# Fitting a minibinder to a charged, uneven surface

How can a small protein cover a surface where acidic and basic side chains sit among nonpolar patches and exposed backbone? Burying a nonpolar group is usually favorable, but burying a polar one costs it its water. This is the problem posed by a site of helices and loops on a probable bacterial nicotinate-nucleotide adenylyltransferase.

Target sequence: MDALFGGSFDPVHIAHLIVAEAAADALGENAVIRFLPAREQPFKRAAHVASPEQRAEMLDLAVAGNPRLRVERIELGLPTPSYTVRTLRALGEREPGNRFTLLLGADAARDLAAWWEVEALPALADIVVFARPGSTVLRHPLVSRVIPVPMIDLSATQVRERVKQSRSIRYLVPEPVRAYIADRRLYR

Starting minibinder, 88 residues: MENEIENPEPITKEEKEKLIEELKKVLKEKGIKWDKPEMEESDKGTLQIANENFTIEAFGQKDYYHVFLYEYLGEKKYKSYKFKIKKN

Predicted structure:
Amino acid sequence: MDALFGGSFDPVHIAHLIVAEAAADALGENAVIRFLPAREQPFKRAAHVASPEQRAEMLDLAVAGNPRLRVERIELGLPTPSYTVRTLRALGEREPGNRFTLLLGADAARDLAAWWEVEALPALADIVVFARPGSTVLRHPLVSRVIPVPMIDLSATQVRERVKQSRSIRYLVPEPVRAYIADRRLYR
Amino acid sequence: MENEIENPEPITKEEKEKLIEELKKVLKEKGIKWDKPEMEESDKGTLQIANENFTIEAFGQKDYYHVFLYEYLGEKKYKSYKFKIKKN
């Protein structure tokens, strides 16, 4: 089973990795989690937003040595906006016969009805939602499963703000990612 | 990941009560039982309402709520509806 974990990952941090590893456990011993960095052009003005290529490189560093976690770069080569239906169709062309799982956080799933061409998703992927243990996730016809995962109160925004303030991000990101950020002077 | 609905406005407590009464009317007209649904709100102010008969996602805009209604038909089948409810 290949599960797609989409996001900006600007940068990837330990909360992302904790969710991905827990999801792999919940989905089965053959599960592989593919981090799916969005190409999404930062039309929204973030002078310190890392490029799609840099975000993918940091993901490579973060998952290195873990056979259950991979980086899926397909969105980097697709037109923007990064519509999930378009991504899934492109993956289906590249890997015929492989059925993907789309792994979403509970908050992202609450907007699911508004996604572009959402009606096409069930034919293309199973949708699995991850949530904090004991939380309530309401029934949704497009969601196949809800899995409990450990959730740390950490966001990429918090990491970026700490760098801007010259505060340590040690232990908030993997050490190779911290070094990459410092070397490239990202988020300053 | 990209949404068709931009920048939803939070649904206030007063708006929520009025919206729920309108949603009950819509469901009654369609023959869908309200039956003590559970409700959740997203950080972006989306209102989710669900029970064994339906799921609703409602998104606030300046003058309207965009509403997505899923009616469960049994055996993993459902029917979907999209509509707007005018504020006021």
């Amino acid at each position: 089973m290949d599960a797609l974990f989409g996001g900006s990952f600007d940068p990837v941090h330990i909360a992302h990795l904790i969710v991905a590893e827990a999801a792999a456990d919940a989905l089965g011993e053959n599960a592989v989690i593919r981090f799916l960095p969005a190409r999404e052009q930062p039309f929204k003005r973030a002078a310190h937003v890392a490029s799609p290529e840099q975000r993918a490189e940091m993901l490579d560093l973060a998952v290195a040595g873990n056979p259950r976690l991979r980086v899926e770069r397909i969105e980097l080569g697709l037109p923007t906006p990064s519509y999930t239906v378009r991504t899934l169709r492109a993956l289906g062309e590249r890997e015929p016969g492989n059925r993907f799982t789309l792994l979403l956080g509970a908050d992202a799933a609450r907007d699911l009805a508004a996604w572009w061409e959402v009606e096409a998703l069930p034919a293309l992927a199973d949708i699995v939602v991850f949530a904090r243990p004991g939380s309530t996730v309401l029934r949704h016809p497009l969601v196949s499963r809800v899995i409990p995962v450990p959730m740390i109160d950490l966001s990429a925004t918090q990491v970026r703000e700490r760098v801007k303030q010259s505060r340590s991000i040690r232990y908030l990101v993997p050490e190779p990612v911290r070094a990459y950020i410092a070397d490239r002077r990202l988020y300053r | 990941m990209e949404n068709e609905i931009e920048n939803p406005e939070p649904i206030t407590k007063e708006e929520k009560e009025k919206l729920i009464e309108e949603l009950k009317k819509v469901l009654k007209e369609k023959g869908i039982k309200w039956d003590k649904p559970e409700m959740e709100e997203s950080d972006k102010g989306t209102l989710q309402i669900a029970n064994e008969n339906f799921t609703i996602e409602a998104f606030g805009q300046k003058d309207y709520y965009h509403v997505f209604l899923y009616e469960y038909l049994g055996e993993k089948k459902y029917k979907s509806y999209k509509f707007k409810i005018k504020k006021n």

All structures and effects here are computed predictions, judged at the interface, and none is measured. Each design alters the current lead, the best binder so far, which at first is the starting sequence. Changed positions always belong to the binder.

## The sheet's margins and the loops

How does combining E to L at position 38 with E to Q at position 52 affect affinity? It probably lowers it sharply, and the pair is discarded. Binder E38 rests against target L138, and the backbone of E52 hydrogen-bonds to target R139. The variant has no reliable pose, and neither change can be blamed alone.

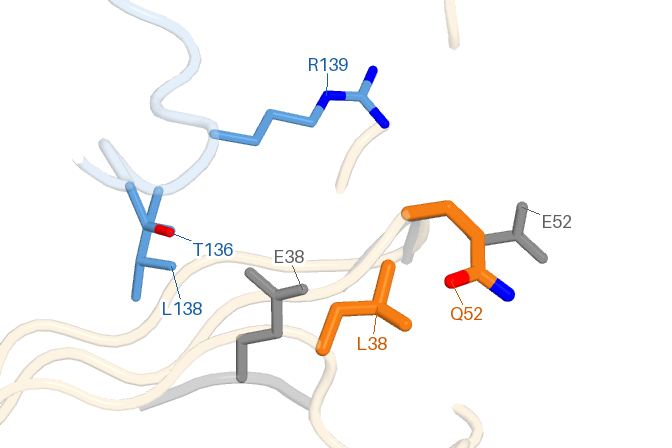
E to L at 38 and E to Q at 52, overlaid on the lead's pose near target T136, L138 and R139, with old side chains gray, new ones orange and target residues blue. The close-ups each come from a single predicted structure, whose polar contacts are dashed; the text goes by what most predictions agree on, which may be fewer bonds.

Suppose N to H at position 51 were present. Would the binder be poorer? Yes, it is predicted to be far poorer, and N stays. This second-strand residue only grazes target R139, which does not explain why the variant cannot be placed with confidence.

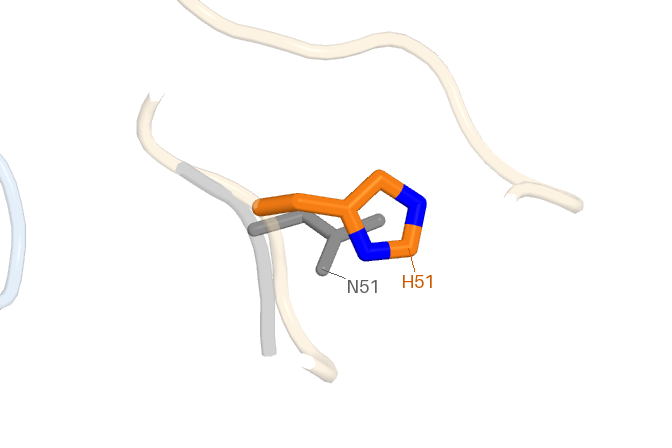
N to H at 51, overlaid on the lead's pose, with no target residue near enough to draw.

Does K to Y at position 44 leave binding intact? No, predicted binding suffers, so K remains. From its loop, K44 forms a salt bridge with target D111. A neutral ring cannot supply that charge, a plausible cause, although the variant's pose is uncertain.

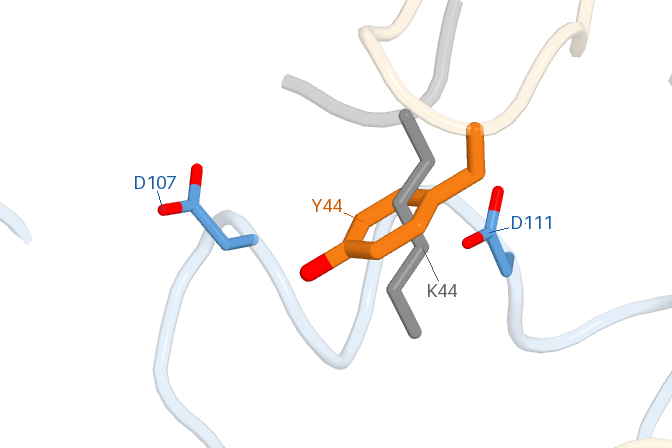
K to Y at 44, beside target D107 and D111.

Would skipping N to L at position 3 mean missing a better binder? No, predicted binding is about the same, and the current lead stands. In the N-terminal loop, N3 touches target A114 and hydrogen-bonds to W115. Leucine gives up the bond but lies against target D111, A114 and W115, apparently an even trade.

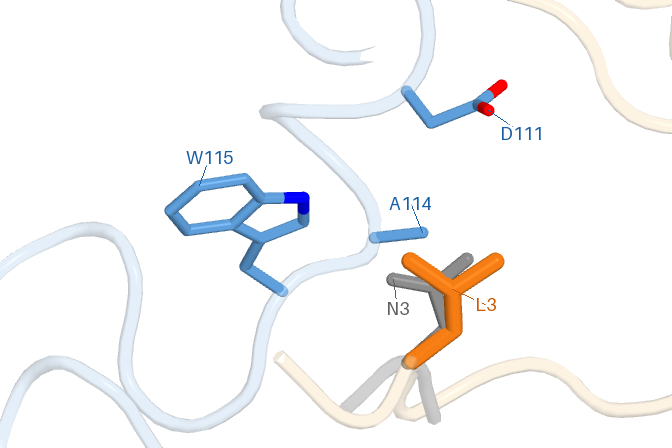
N to L at 3, beside target D111, A114 and W115.

## The third and fourth strands

True or false: E to Q at position 57 would favor binding. True, with a large predicted gain, and this design becomes the current lead. E57 hydrogen-bonds to target H140 and the backbone of A113. Glutamine keeps both bonds and adds others to the backbone of target A109 and R110. An amide can donate to backbone carbonyls, and it probably costs less to bury than a carboxylate.

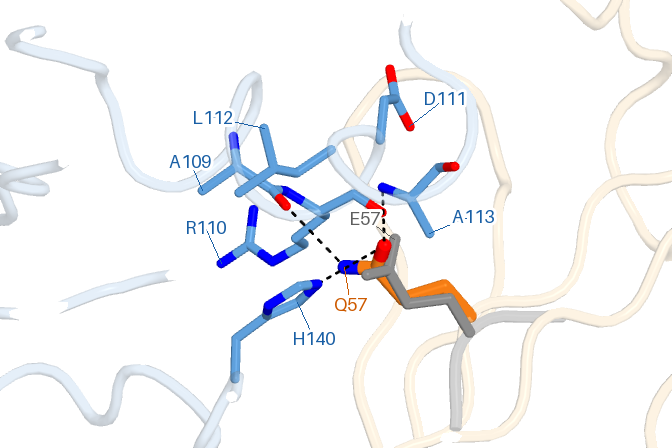
E to Q at 57, among target A109, R110, A113 and H140.

Would Y to E at position 72 hurt the binder's grip? No, it should hold steady in the model, and Y is retained. The ring lies against target R139 and P141, whereas glutamate forms a salt bridge with R139. Charge pairing seems to compensate for the lost packing.

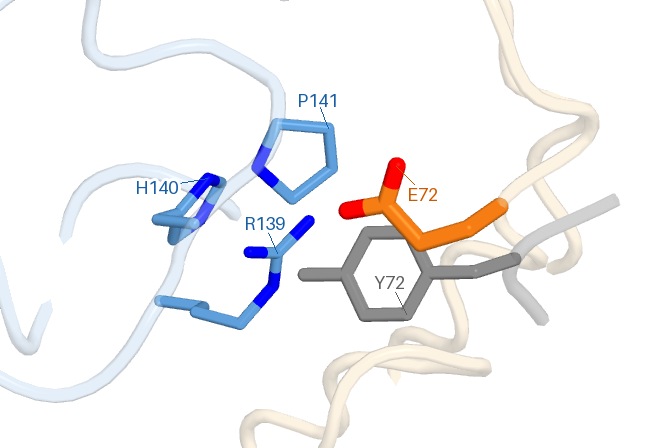
Y to E at 72, beside target R139, H140 and P141.

What does Y to L at position 70 do to affinity? It probably lowers it greatly, so Y stays. The tyrosine spans target A113, H140 and P141. Leucine meets target V118 and L142 instead, as the pose shifts and the binder's N-terminal loop loses hydrogen bonds to target A114 and W115. The broad ring may hold the sheet in register.

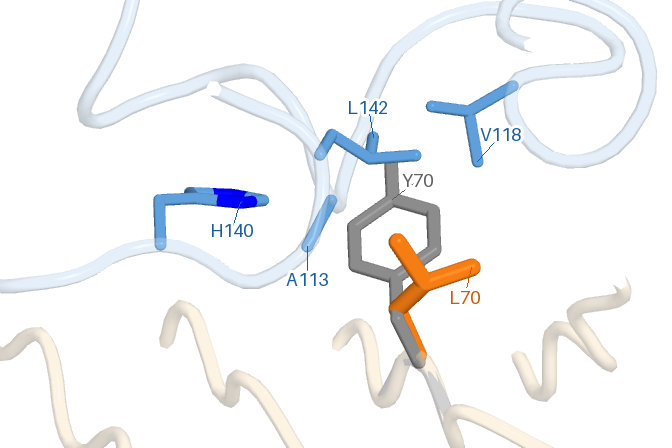
Y to L at 70, with the old binder overlaid on the new pose near target A113, V118, H140 and L142.

## The N-terminal loop

With P to G at position 8, would the binder be poorer? No, it is predicted to be about as good, and the change is not kept. Neither residue touches the target consistently, and proline's rigidity appears dispensable.

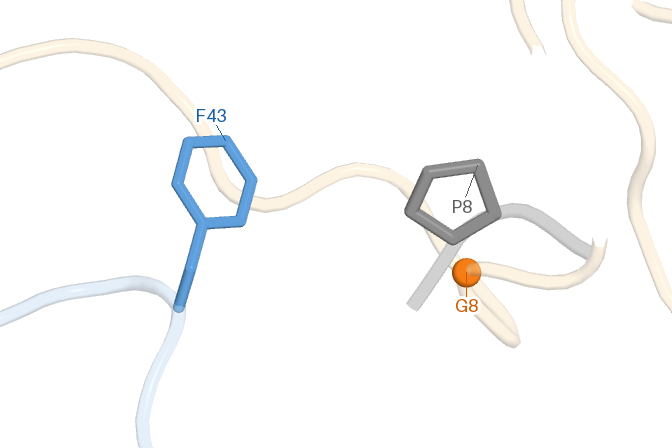
P to G at 8, near target F43.

Does N to H at position 7 preserve binding? Yes, the prediction is essentially untouched, and N remains. Neither the amide nor the ring finds a lasting partner on the target.

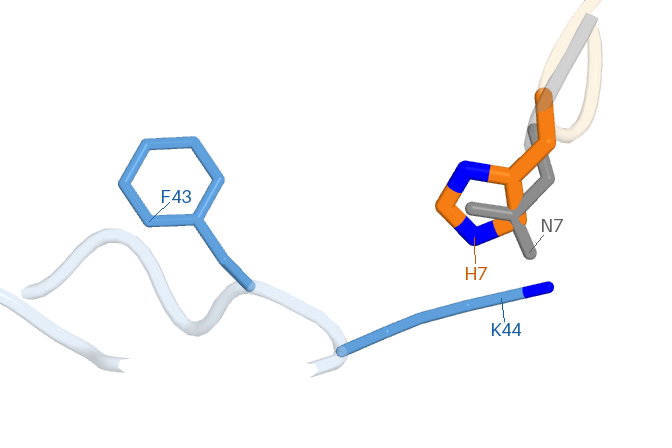
N to H at 7, near target F43 and K44.

## The face of the sheet

Would passing over Q to F at position 57 forfeit a better binder? No, modelled binding is similar, and Q stays. Phenylalanine loses glutamine's hydrogen bonds but fits against target R110, A113, H140 and P141. Since two such different neutral residues serve, shedding the original negative charge may matter more than any particular bond.

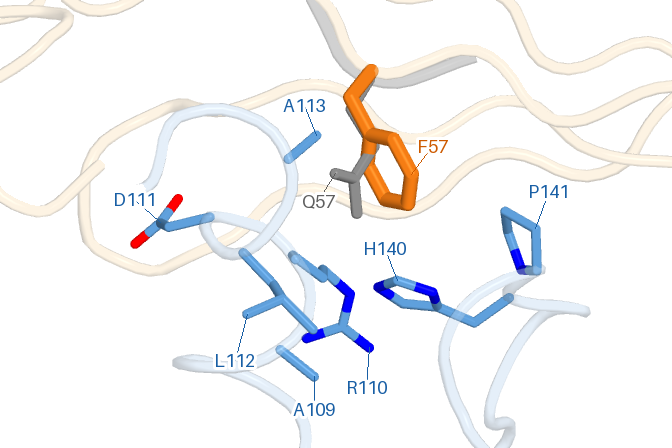
Q to F at 57, among target R110, A113, H140 and P141.

True or false: E to R at position 40 would strengthen binding. False; it is predicted to weaken it severely and is rejected. In the current lead, first-strand E40 touches target L138 and forms a salt bridge with R110. Arginine keeps the L138 contact but turns to hydrogen-bond with target T136. A bulky positive group so near R110 is the likely trouble.

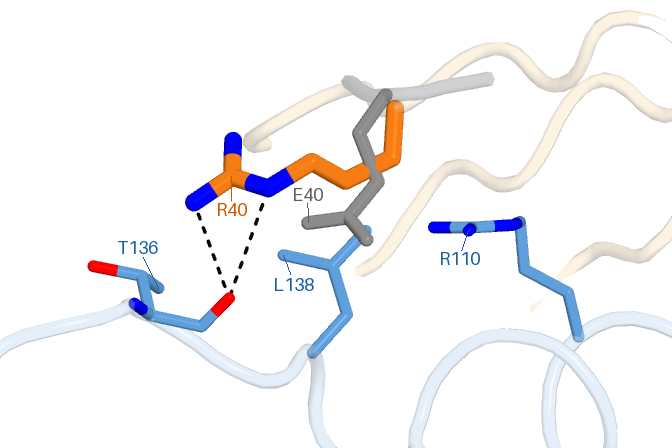
E to R at 40, beside target R110, T136 and L138.

Would Q to M at position 48 loosen the binder's hold? No, it is predicted to improve it, giving a new current lead. On the second strand, Q48 touches only target L138, while methionine also reaches R110 and H140. Its flexible, nonpolar chain probably fills the space between them without burying an amide.

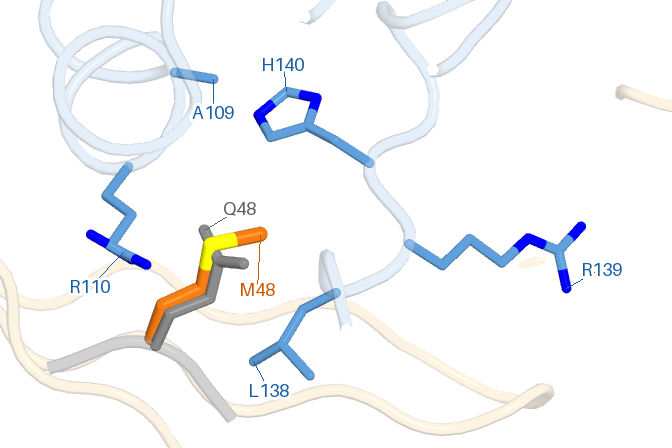
Q to M at 48, among target R110, L138 and H140.

## The N-terminus and the sheet's flanks

How does M to K at position 1 alter affinity? It probably leaves it unchanged, and M stays. Methionine nestles against target G6 and W115. Lysine instead touches target S82 and forms a salt bridge with E75, seemingly a fair exchange.

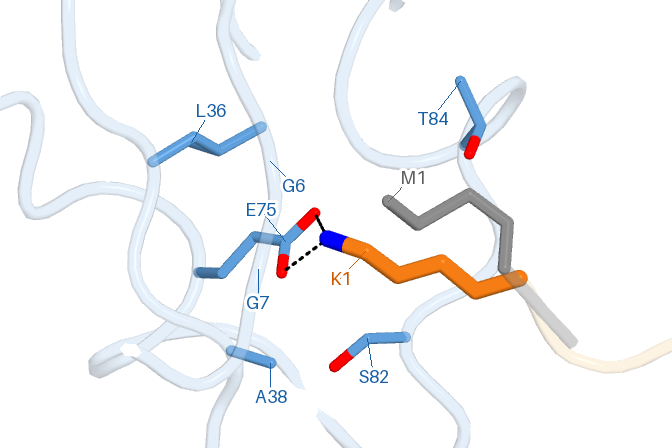
M to K at 1, near target G6, E75 and S82.

Suppose the design carried P to R at position 8. Would it bind more poorly? No, it is predicted to bind better and becomes the current lead. Proline has no stable partner, but arginine reaches target D111 to form a salt bridge. Since glycine brings no gain here, the long, charged side chain probably matters more than removing proline.

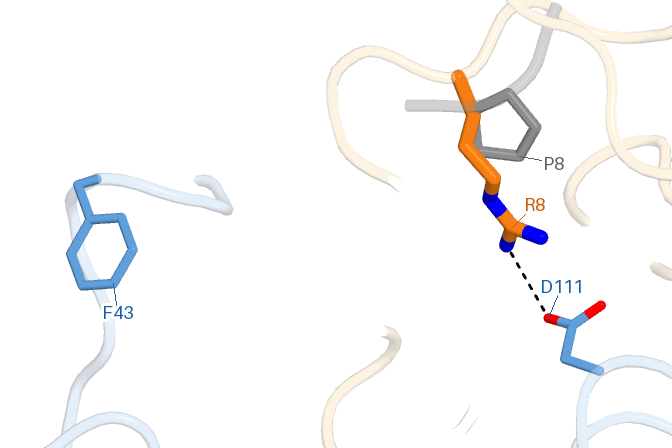
P to R at 8, near target F43 and D111.

Do E to R at position 38 and Y to F at position 78 together leave binding intact? Yes, predicted binding hardly moves, and neither is adopted. R38 keeps the contact with target L138 and adds a hydrogen bond to T136. On the fifth strand, either ring at 78 touches target P141. Evidently glutamate at 38 is not indispensable.

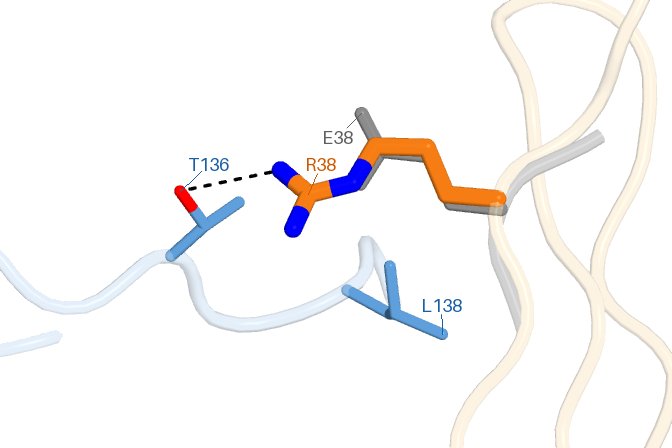
E to R at 38, beside target T136 and L138.

Would leaving out the pair E to A at position 40 and F to Q at position 68 mean missing a better binder? Yes, predicted binding improves, and both enter the current lead. A40 gives up the salt bridge with target R110 but still touches L138. Q68 keeps the ring's contact with target A113 and loses A114. Meanwhile, binder N3 gains hydrogen bonds to target T84 and W116. Neither change can be credited alone, but the salt bridge at 40 appears expendable.

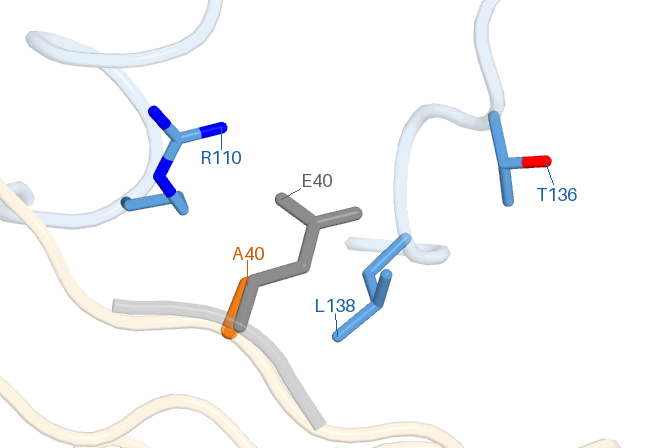
E to A at 40, beside target R110, T136 and L138.

## The loop's acidic residues

True or false: E to D at position 6 would favor binding. False; predicted binding is unaffected, and E stays. Neither acid makes a persistent contact with the target.

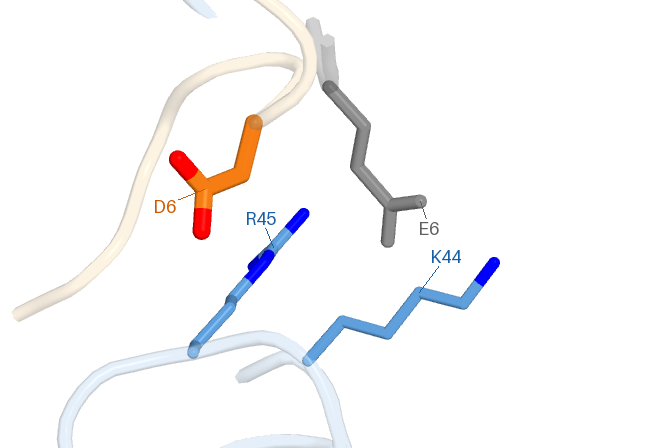
E to D at 6, near target K44 and R45.

Would E to D at position 2 weaken the grip? No, it is expected to hold steady, and E is retained. The shorter side chain swaps a contact with target Q41 for one with S82, apparently of similar worth.

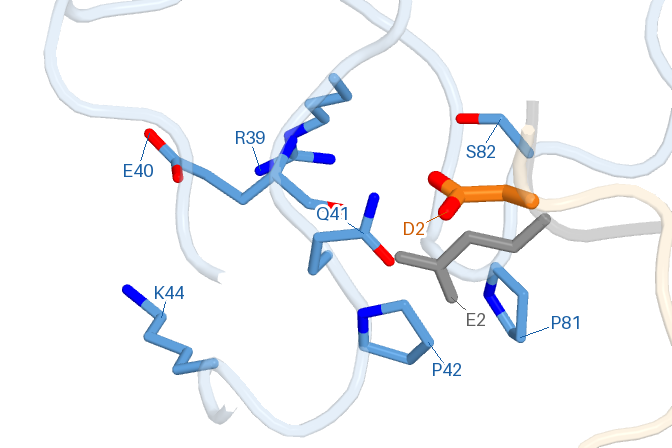
E to D at 2, near target Q41 and S82.

## What this target wants

The best design carries P to R at position 8, E to A at 40, Q to M at 48, E to Q at 57 and F to Q at 68. It has a confidently modelled interface and is predicted to bind far better than the starting design.

Final sequence: MENEIENREPITKEEKEKLIEELKKVLKEKGIKWDKPEMAESDKGTLMIANENFTIQAFGQKDYYHVQLYEYLGEKKYKSYKFKIKKN

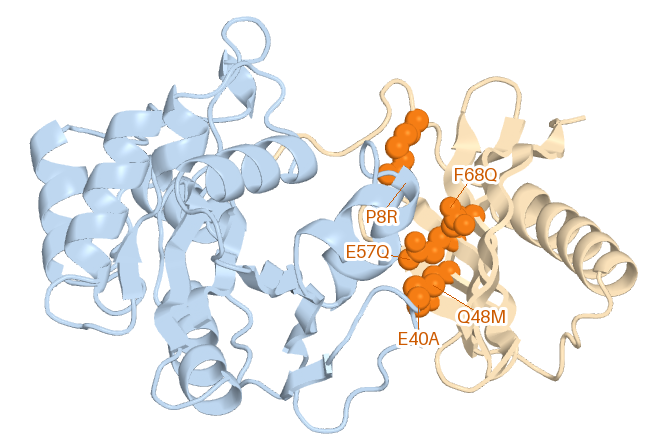
The final complex, with the target pale blue, the binder pale orange and side chains that differ from the start shown as orange spheres.

The predictions favor a largely neutral sheet face against target R110, A113, L138, H140 and P141. That means glutamine or phenylalanine at binder position 57, methionine at 48 and tyrosine at 70. In the binder's loops, they favor positive side chains within reach of target D111: arginine at 8 and, less certainly, lysine at 44. Alanine at 40 and glutamine at 68 are supported only as a pair, while positions 1, 2, 3, 6, 7 and 72 tolerate the alternatives tried.

The predictions argue against glutamate at 57, arginine at 40, leucine at 70, tyrosine at 44, histidine at 51, and leucine at 38 combined with glutamine at 52. They also suggest caution about salt bridges: the new one at 8 accompanies a gain, but those at 1 and 72, which replace existing packing, bring none.